# Changing an antibody Fv against ribosomal protein uL29

A lysine stands out from a helix in the middle of this site, with an arginine one turn away and glutamates on either side. The target is large ribosomal subunit protein uL29 from unclassified Candidatus Peregrinibacteria, possibly just one domain of it. Every structure and binding outcome here is computed, not measured.

Target: MLSSQEIKQVESKELLREVEKVKQELDQLVLQNSVGQLKETSKIRQNKHYLARLLTESNRRKNQNLNPK

Starting Fv: VH: EVQLVESGGGLVQPDGSLRLSCAVSGYSDIDKLEWNWIRQTPGKGLEWVASVIFQDITSYNPSVKGRITISRDGSKNTFYLQMNSLRAEDTAVYYCAKTNRIDFVDVFDVWGQGTLVTVSS VL: DIQLTQSPSSLSASVGDRVTITCRASKSVSYGFVNRLNWYQQKPGRAPKLLIYAASNLQSGVPSRFSGSGSGTDFTLTISSLQPEDFATYYCQQDRNYSYTFGQGTKVEIK

Predicted starting complex, target first:
């Protein structure tokens, strides 16, 4: 998981890639859990929190583009 | 189970072009994952060439910049490597590979058998 | 770009030997609170096979005689008791900054 400082330093293209990879891992974890095959259920929460931090930064960059000074 | 099969390798002249194909089976939506080309030579070993992920986000090894394009066709469950202006150093076995994200790390968990590309001198 | 240098480039060993292979990165691959270093085995004419992910985690189906350790720039793959099927070439690989690089490989041969 990237720290909040590391997330701010990621190029926008690579931030989009990280978002998609975290979504992919989260989808697989949720599927595993739904069929009783996930032993470490805390990984779903960890990935959800991480995704939220990535999307916060992605949205911050979009808002800067929509509201130039 | 996911399986990858490369095709399109062969002998090509210098400055020629070649398109490699990777057919994906056992997974129905290649648009959701990261797909890669990785090549291997005796001199340089394994070298990552290109990746494509969701909505055609692509990345390339700088060593192939401007000459190589990765693309995908979800309707055929296939992705491609277009190679132009081929050089002797592009002679290699080309693998296609699937990225898997596990515990926040990316690995290549499924590989094809490889296809040989030979650029004649 | 992060270069990975493996040592040794090749070695000869007997069945039952303990084998240690090192991988050194030109820049730390301990990034995002994870050791971003993986190990692969490749037999002649075959594609690589994942052994170890995130420095020390054994991939499903890989024998427990394989282990990995390290952090930062220095990593080790160990085979505790070499078996006939372990004669192969081993590669380290890193995934920091969405750029993938491999070590040059270590060939393990029969003595």
């Amino acid at each position: 998981m990237l720290s909040s400082q590391e997330i701010k330093q990621v190029e926008s293209k690579e931030l989009l890639r990280e978002v998609e990879k975290v979504k992919q891992e989260l989808d697989q974890l949720v599927l595993q859990n739904s069929v009783g095959q996930l032993k470490e259920t805390s990984k779903i929460r960890q990935n959800k929190h991480y995704l939220a931090r990535l999307l916060t930064e992605s949205n911050r960059r979009k808002n800067q583009n929509l509201n130039p000074k | 189970e996911v399986q990858l099969v490369e095709s399109g390798g062969g002998l090509v002249q210098p400055d020629g072009s070649l398109r490699l194909s990777c057919a994906v089976s056992g997974y129905s939506d290649i648009d959701k994952l990261e797909w890669n080309w990785i090549r291997q030579t005796p001199g340089k070993g394994l070298e990552w060439v290109a990746s494509v992920i969701f909505q055609d986000i692509t990345s390339y090894n700088p060593s192939v910049k401007g000459r190589i394009t990765i693309s995908r066709d979800g309707s055929k469950n296939t992705f491609y490597l277009q190679m132009n202006s081929l050089r002797a150093e592009d002679t290699a076995v080309y693998y296609c590979a699937k990225t898997n994200r596990i515990d926040f790390v990316d690995v290549f968990d499924v590989w094809g058998q490889g296809t040989l590309v030979t650029v004649s001198s | 770009d992060i270069q990975l240098t493996q040592s040794p480039s090749s070695l000869s060993a007997s069945v039952g030997d303990r084998v240690t292979i090192t991988c050194r990165a030109s820049k730390s691959v301990s990034y995002g609170f994870v050791n971003r270093l993986n190990w692969y085995q490749q037999k002649p004419g075959r594609a690589p096979k994942l052994l170890i992910y995130a420095a020390s985690n054994l991939q499903s189906g890989v024998p427990s005689r394989f282990s990995g350790s390290g952090s930062g720039t220095d990593f080790t793959l160990t085979i505790s008791s070499l078996q006939p099927e372990d004669f192969a070439t081993y590669y380290c690989q890193q995934d920091r900054n969405y750029s993938y690089t491999f070590g040059q490989g270590t060939k393990v041969e029969i003595k």

Binder residues carry HC or LC for heavy or light chain, and unprefixed residues, such as that central Lys21, are the target's. Numbering is sequential along each chain. Each candidate is built from the working design, the best so far, and compared with it.

## HC serine 59 to asparagine, HC phenylalanine 104 to asparagine

Predicted binding rises with these changes. In CDR-H2, HC Asn59 trades serine's hydrogen bond to Arg17 for bonds to Lys13 and Glu14. In CDR-H3, HC Phe104 packs against Met1, Asn47 and Tyr50, whereas asparagine hydrogen-bonds to Glu25 and Asn47. Amides may suit these polar surroundings, though neither change can be credited alone. This becomes the working design.

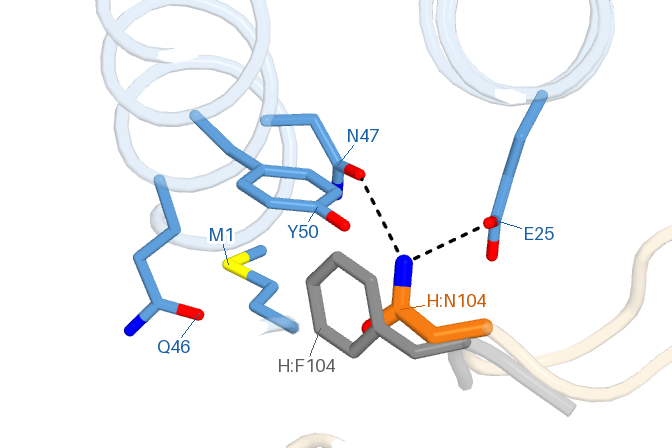
HC phenylalanine 104 to asparagine near Met1, Glu25, Asn47 and Tyr50, with the old side chain gray, the new orange and target residues blue. Here and below, any dashes link polar atoms that lie close in one sampled model; the discussion ignores those that don't recur across predictions.

## HC asparagine 100 to threonine, LC valine 34 to asparagine

This pair makes for a worse binder in the prediction. HC Asn100 grazes Gln24, while threonine has no steady contact. LC position 34 only brushes Met1 either way. HC Asn59 loses its bond to Lys13, but the local contacts explain little.

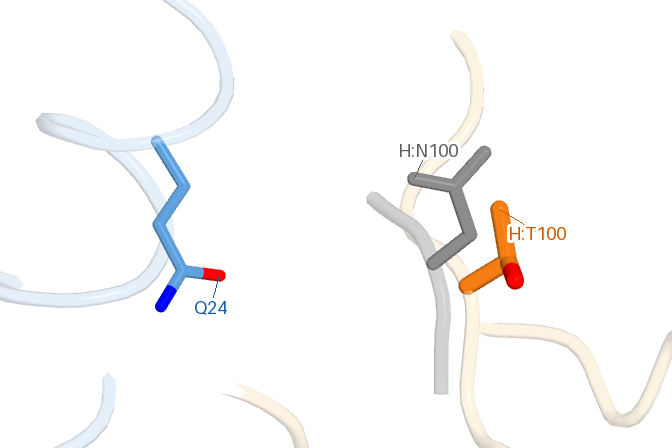
HC asparagine 100 to threonine beside Gln24.

## HC isoleucine 53 to leucine, HC asparagine 59 to methionine

The binder bearing both is predicted to engage far less tightly than the working design. HC Leu53 keeps isoleucine's packing against Arg17 and Lys21. HC Met59 lies against Lys13 and Arg17 without asparagine's hydrogen bonds, and HC Asp103 loses its backbone bond to Glu25. Packing may be a poor substitute for those polar contacts.

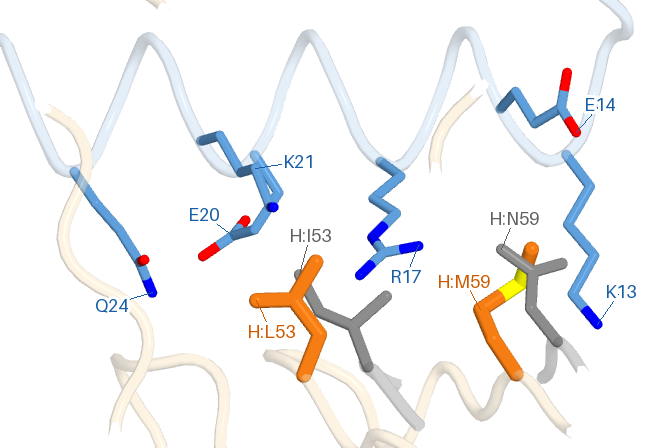
HC isoleucine 53 to leucine and HC asparagine 59 to methionine near Lys13, Arg17 and Lys21.

## HC aspartate 103 to tyrosine, LC tyrosine 98 to histidine

This candidate is computed to be much the weaker binder. HC Tyr103 keeps the backbone bond to Glu25 but replaces the Lys43 salt bridge with packing. In CDR-L3, LC His98 stays against Glu14 and Arg17, hydrogen-bonds to Glu14 and touches Glu18, but loses Val10. The HC Asn59 bond to Lys13 also goes.

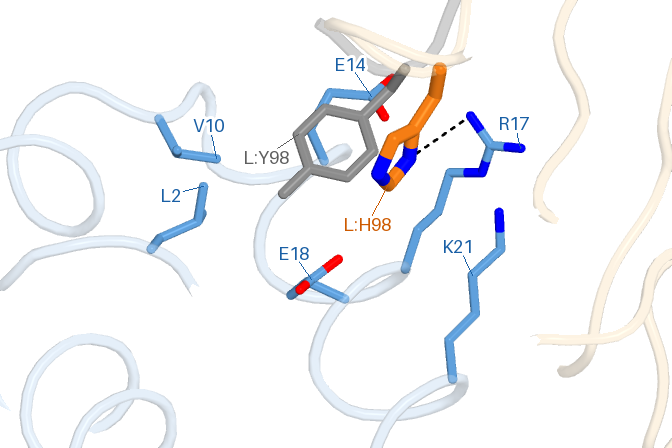
LC tyrosine 98 to histidine near Val10, Glu14, Arg17 and Glu18.

## HC aspartate 103 to threonine, LC glycine 32 to alanine

These changes greatly hinder predicted binding, and no reliable pose emerges. Threonine lacks the charge that pairs with Lys43. In the working design, the backbone of LC Gly32 in CDR-L1 hydrogen-bonds to Met1 and Glu6, an arrangement that even a methyl group might disturb.

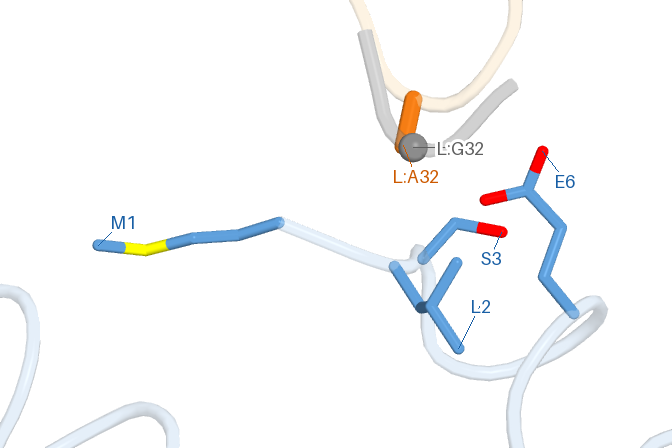
LC glycine 32 to alanine, laid onto the earlier design's pose near Met1 and Glu6.

## HC asparagine 59 to threonine, LC glycine 32 to phenylalanine

If both are made, the binder is expected to bind far worse. HC Thr59 rests against Arg17 instead of bonding to Lys13 and Glu14. LC Phe32 covers Met1, Leu2 and Ser3 but forfeits glycine's backbone bonds, suggesting that bulk keeps the loop from seating. HC Leu33 also leaves Gln24, and LC Phe33 leaves Ser3.

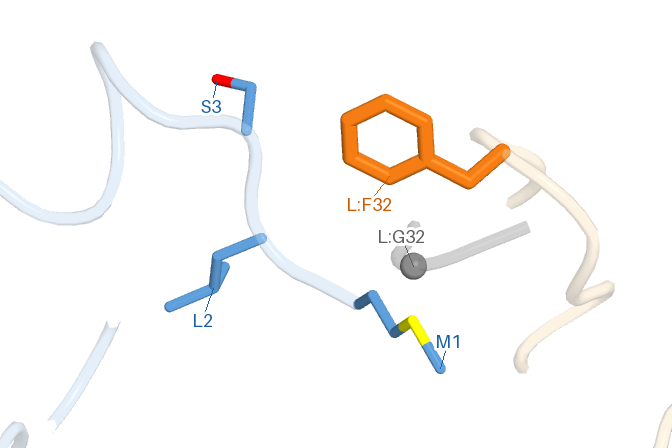
LC glycine 32 to phenylalanine near Met1, Leu2 and Ser3, with the old binder laid onto the new pose.

## LC glycine 32 to proline, LC tyrosine 98 to arginine

Predicted binding drops steeply with this pair, leaving no trustworthy pose. Proline restricts the backbone and lacks an amide hydrogen, which could disrupt the bonding to Met1 and Glu6. Arginine replaces a ring that lies against Val10, Glu14 and Arg17.

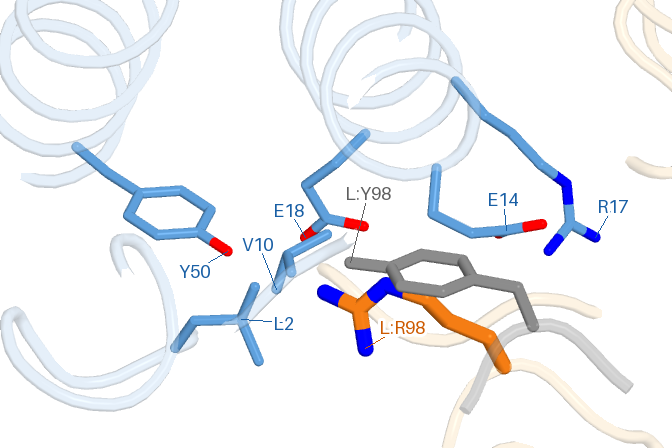
LC tyrosine 98 to arginine near Val10, Glu14 and Arg17.

## HC aspartate 106 to tyrosine, LC valine 34 to leucine

Together these make for a far worse binder in the model. HC Tyr106 gives up the Lys21 salt bridge, packing against Arg17 and Lys21 and hydrogen-bonding to Glu18. LC Leu34 brushes Leu2 in place of Met1. The pose shifts, and HC Glu34 loses Lys21 too. New salt bridges, HC Arg101 to Glu25 and LC Arg36 to Glu14, apparently cannot compensate.

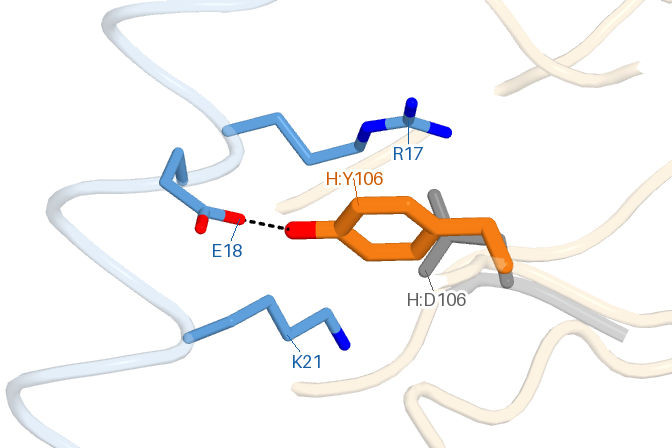
HC aspartate 106 to tyrosine near Arg17, Glu18 and Lys21, with the old binder laid onto the new pose.

## HC glutamate 34 to tyrosine, HC aspartate 103 to tyrosine

The binder bearing these tyrosines is predicted to engage far less tightly, with no dependable pose. In the working design, HC Glu34 in CDR-H1 pairs with Arg17 and Lys21, and HC Asp103 with Lys43. Neutral rings cannot supply those salt bridges, a plausible cause.

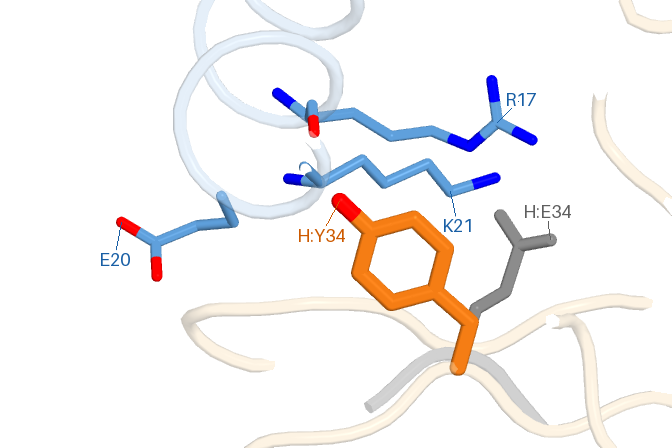
HC glutamate 34 to tyrosine, laid onto the earlier design's pose near Arg17 and Lys21.

## HC aspartate 56 to glycine, HC asparagine 104 to phenylalanine

This candidate is the weaker binder by prediction. HC position 56 has no steady contact before or after. HC Phe104 regains its packing against Met1, Asn47 and Tyr50 at the cost of hydrogen bonds to Glu25 and Asn47, and HC Asn59 loses Lys13. This again points toward asparagine at HC 104, although the glycine could also matter.

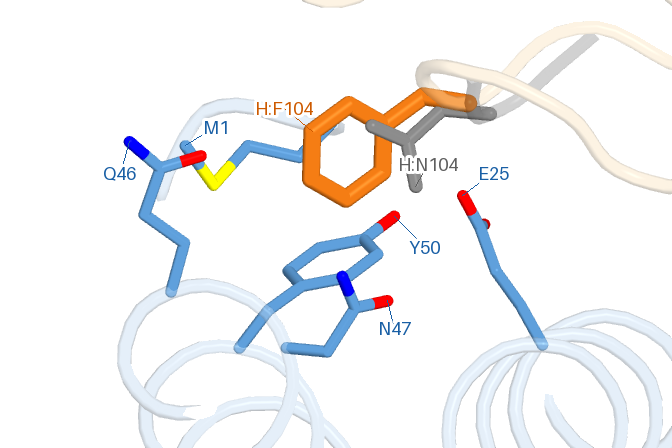
HC asparagine 104 to phenylalanine near Met1, Glu25, Asn47 and Tyr50.

## HC glutamate 34 to aspartate, LC arginine 36 to lysine

This pair hinders predicted binding. HC Asp34 keeps the Lys21 salt bridge and bonds to Gln24 but loses Arg17, perhaps because it is too short to span both basic residues. LC position 36 has no steady contact either way. HC Arg101 gains a salt bridge to Glu25, while HC Thr58 and HC Asn59 lose their bonds to Lys13.

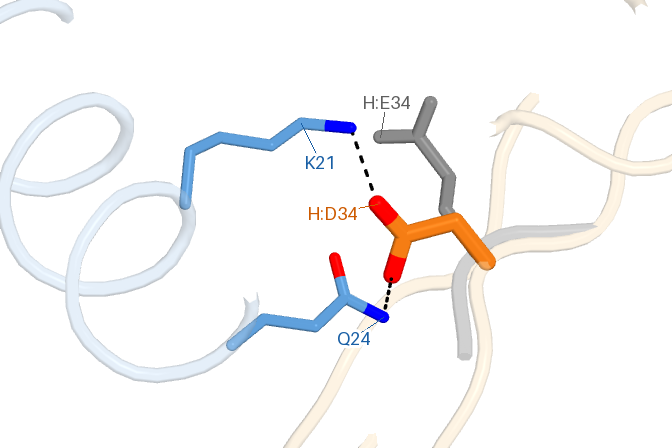
HC glutamate 34 to aspartate near Lys21 and Gln24, with the old binder laid onto the new pose.

## HC glutamate 34 to tyrosine, LC tyrosine 100 to phenylalanine

With both made, the binder is expected to bind much worse. HC Tyr34 merely packs against Lys21, without glutamate's salt bridges. LC Phe100 lacks the hydroxyl that bonds to Arg17 and Lys21 and makes no steady contact. Both changes strip polar partners from the same basic pair, which likely outweighs new CDR-H2 contacts with Arg17.

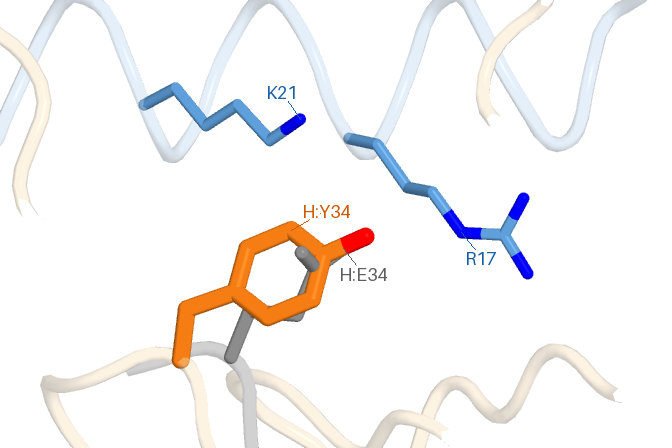
HC glutamate 34 to tyrosine near Arg17 and Lys21.

## HC aspartate 103 to glutamate, LC tyrosine 98 to arginine

Computed binding falls sharply with these changes. HC Glu103 keeps the Lys43 salt bridge but loses the backbone bond to Glu25. LC Arg98 forms salt bridges with Glu11 and Glu14 but abandons Val10 and Arg17, and HC Asn59 loses Lys13. Exposed charge pairs may be worth less than the contacts they replace.

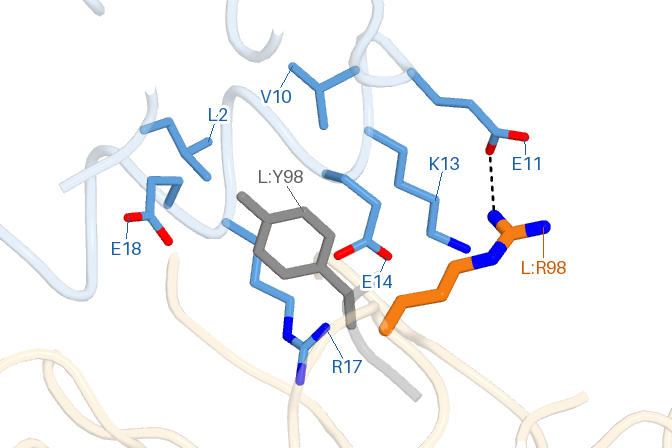
LC tyrosine 98 to arginine near Val10, Glu11, Glu14 and Arg17.

## HC phenylalanine 54 to leucine, HC asparagine 59 to threonine

This pair makes for a better predicted binder and becomes the working design. HC Leu54 packs against Glu20 as phenylalanine does. HC Thr59 exchanges the bonds to Lys13 and Glu14 for one to Arg17, and HC Arg101 gains a backbone bond to Gln24. Neither change is isolated, but the result suggests that LC Phe32 was the main burden on the earlier HC Thr59 candidate.

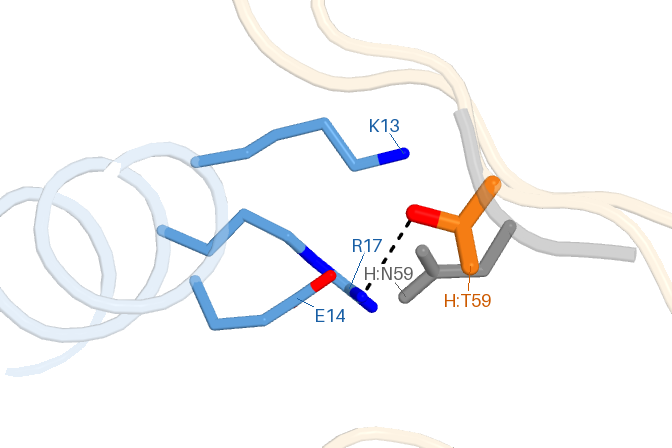
HC asparagine 59 to threonine near Lys13, Glu14 and Arg17.

## LC glycine 32 to arginine, LC tyrosine 98 to serine

The binder bearing both is predicted to engage far less tightly, and its pose is uncertain. Arginine may crowd the backbone contacts with Met1 and Glu6. Serine is probably too small to cover Val10, Glu14, Arg17 and Glu18 as LC Tyr98 now does.

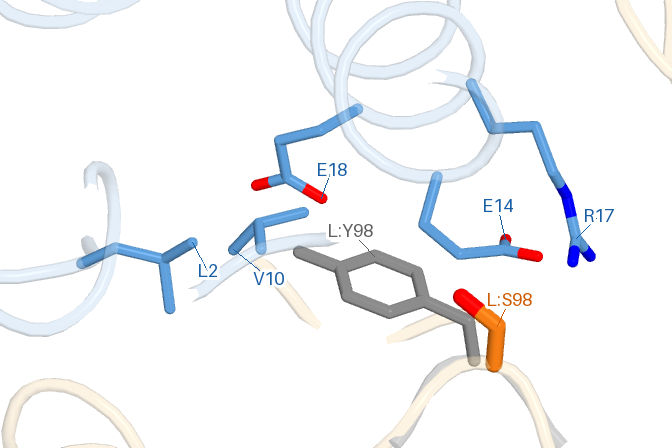
LC tyrosine 98 to serine, laid onto the earlier design's pose near Val10, Glu14, Arg17 and Glu18.

## HC glutamate 34 to aspartate, HC threonine 99 to serine

This candidate is modelled as much the weaker binder. HC Asp34 again holds Lys21 and Gln24 but misses Arg17. HC Ser99 grazes Lys21, where threonine has no steady contact. HC Leu33 and HC Asn100 lose Gln24 and HC Thr58 loses Lys13, and new contacts nearby seem not to make up the difference.

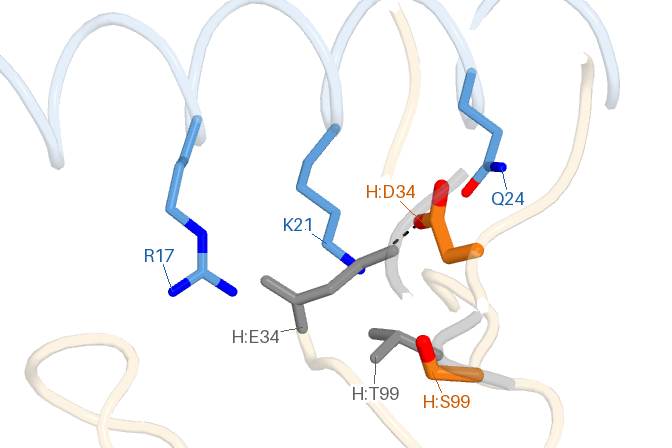
HC glutamate 34 to aspartate and HC threonine 99 to serine near Arg17, Lys21 and Gln24.

## HC asparagine 100 to tyrosine, LC tyrosine 100 to arginine

These changes strongly hinder predicted binding. HC Asn100 hydrogen-bonds to Gln24 in the working design, whereas tyrosine only brushes Gln28. LC Arg100 replaces a hydrogen bond to Lys21 with positive charge close to Arg17 and Lys21, which is likely repulsive. HC Asp106 gains a salt bridge to Arg17, but HC Thr59 loses its bond there.

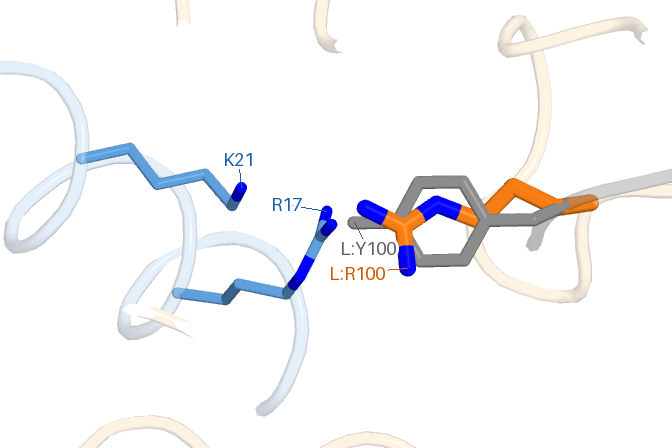
LC tyrosine 100 to arginine near Arg17 and Lys21.

## HC glutamate 34 to aspartate, HC asparagine 100 to proline

If both are made, the binder is expected to bind far worse, and no credible pose emerges. Aspartate shortens the side chain that bridges Arg17 and Lys21. Proline removes the amide that bonds to Gln24 and may distort CDR-H3.

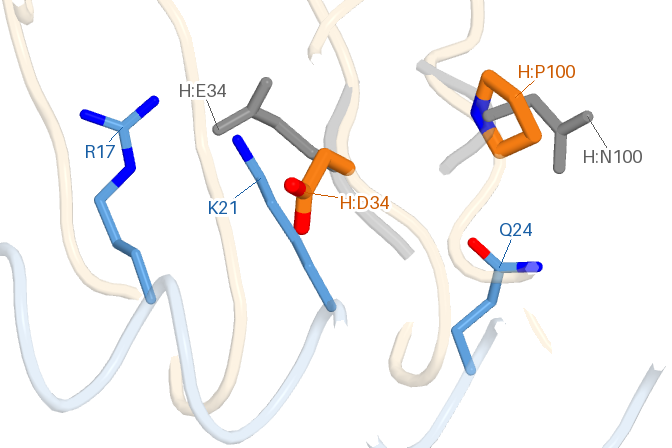
HC glutamate 34 to aspartate and HC asparagine 100 to proline, laid onto the earlier design's pose near Arg17, Lys21 and Gln24.

## The resulting design and what the target favors

The best design carries HC phenylalanine 54 to leucine, HC serine 59 to threonine and HC phenylalanine 104 to asparagine. It is predicted to bind far better than the start, with a confidently modelled interface.

Final Fv: VH: EVQLVESGGGLVQPDGSLRLSCAVSGYSDIDKLEWNWIRQTPGKGLEWVASVILQDITTYNPSVKGRITISRDGSKNTFYLQMNSLRAEDTAVYYCAKTNRIDNVDVFDVWGQGTLVTVSS VL: DIQLTQSPSSLSASVGDRVTITCRASKSVSYGFVNRLNWYQQKPGRAPKLLIYAASNLQSGVPSRFSGSGSGTDFTLTISSLQPEDFATYYCQQDRNYSYTFGQGTKVEIK

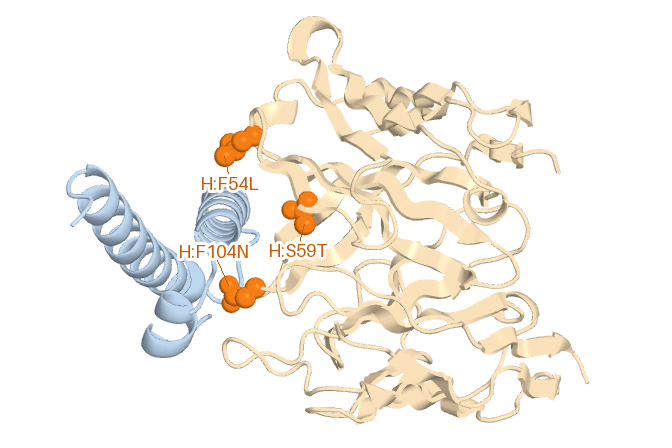
The whole final complex, with the target pale blue, the binder pale orange and side chains that differ from the start as orange spheres.

Because changes come in pairs, preferences at single positions are inferences. The predictions favor acidic and hydroxyl partners around Arg17 and Lys21: a full-length glutamate at HC 34, aspartate at HC 106, tyrosine at LC 100 and a small polar residue such as threonine at HC 59. Further along, they favor asparagines at HC 100 and HC 104 for Gln24 and Glu25, and aspartate at HC 103 for Lys43. Packing comes from HC Leu54 against Glu20 and LC Tyr98 across Val10, Glu14, Arg17 and Glu18, while glycine at LC 32 lets the backbone meet Met1 and Glu6.

The predictions disfavor any side chain tried at LC 32, aromatic rings in place of the salt-bridging acids, positive charge beside Arg17 and Lys21, and trading away the LC Tyr98 ring, even for new salt bridges.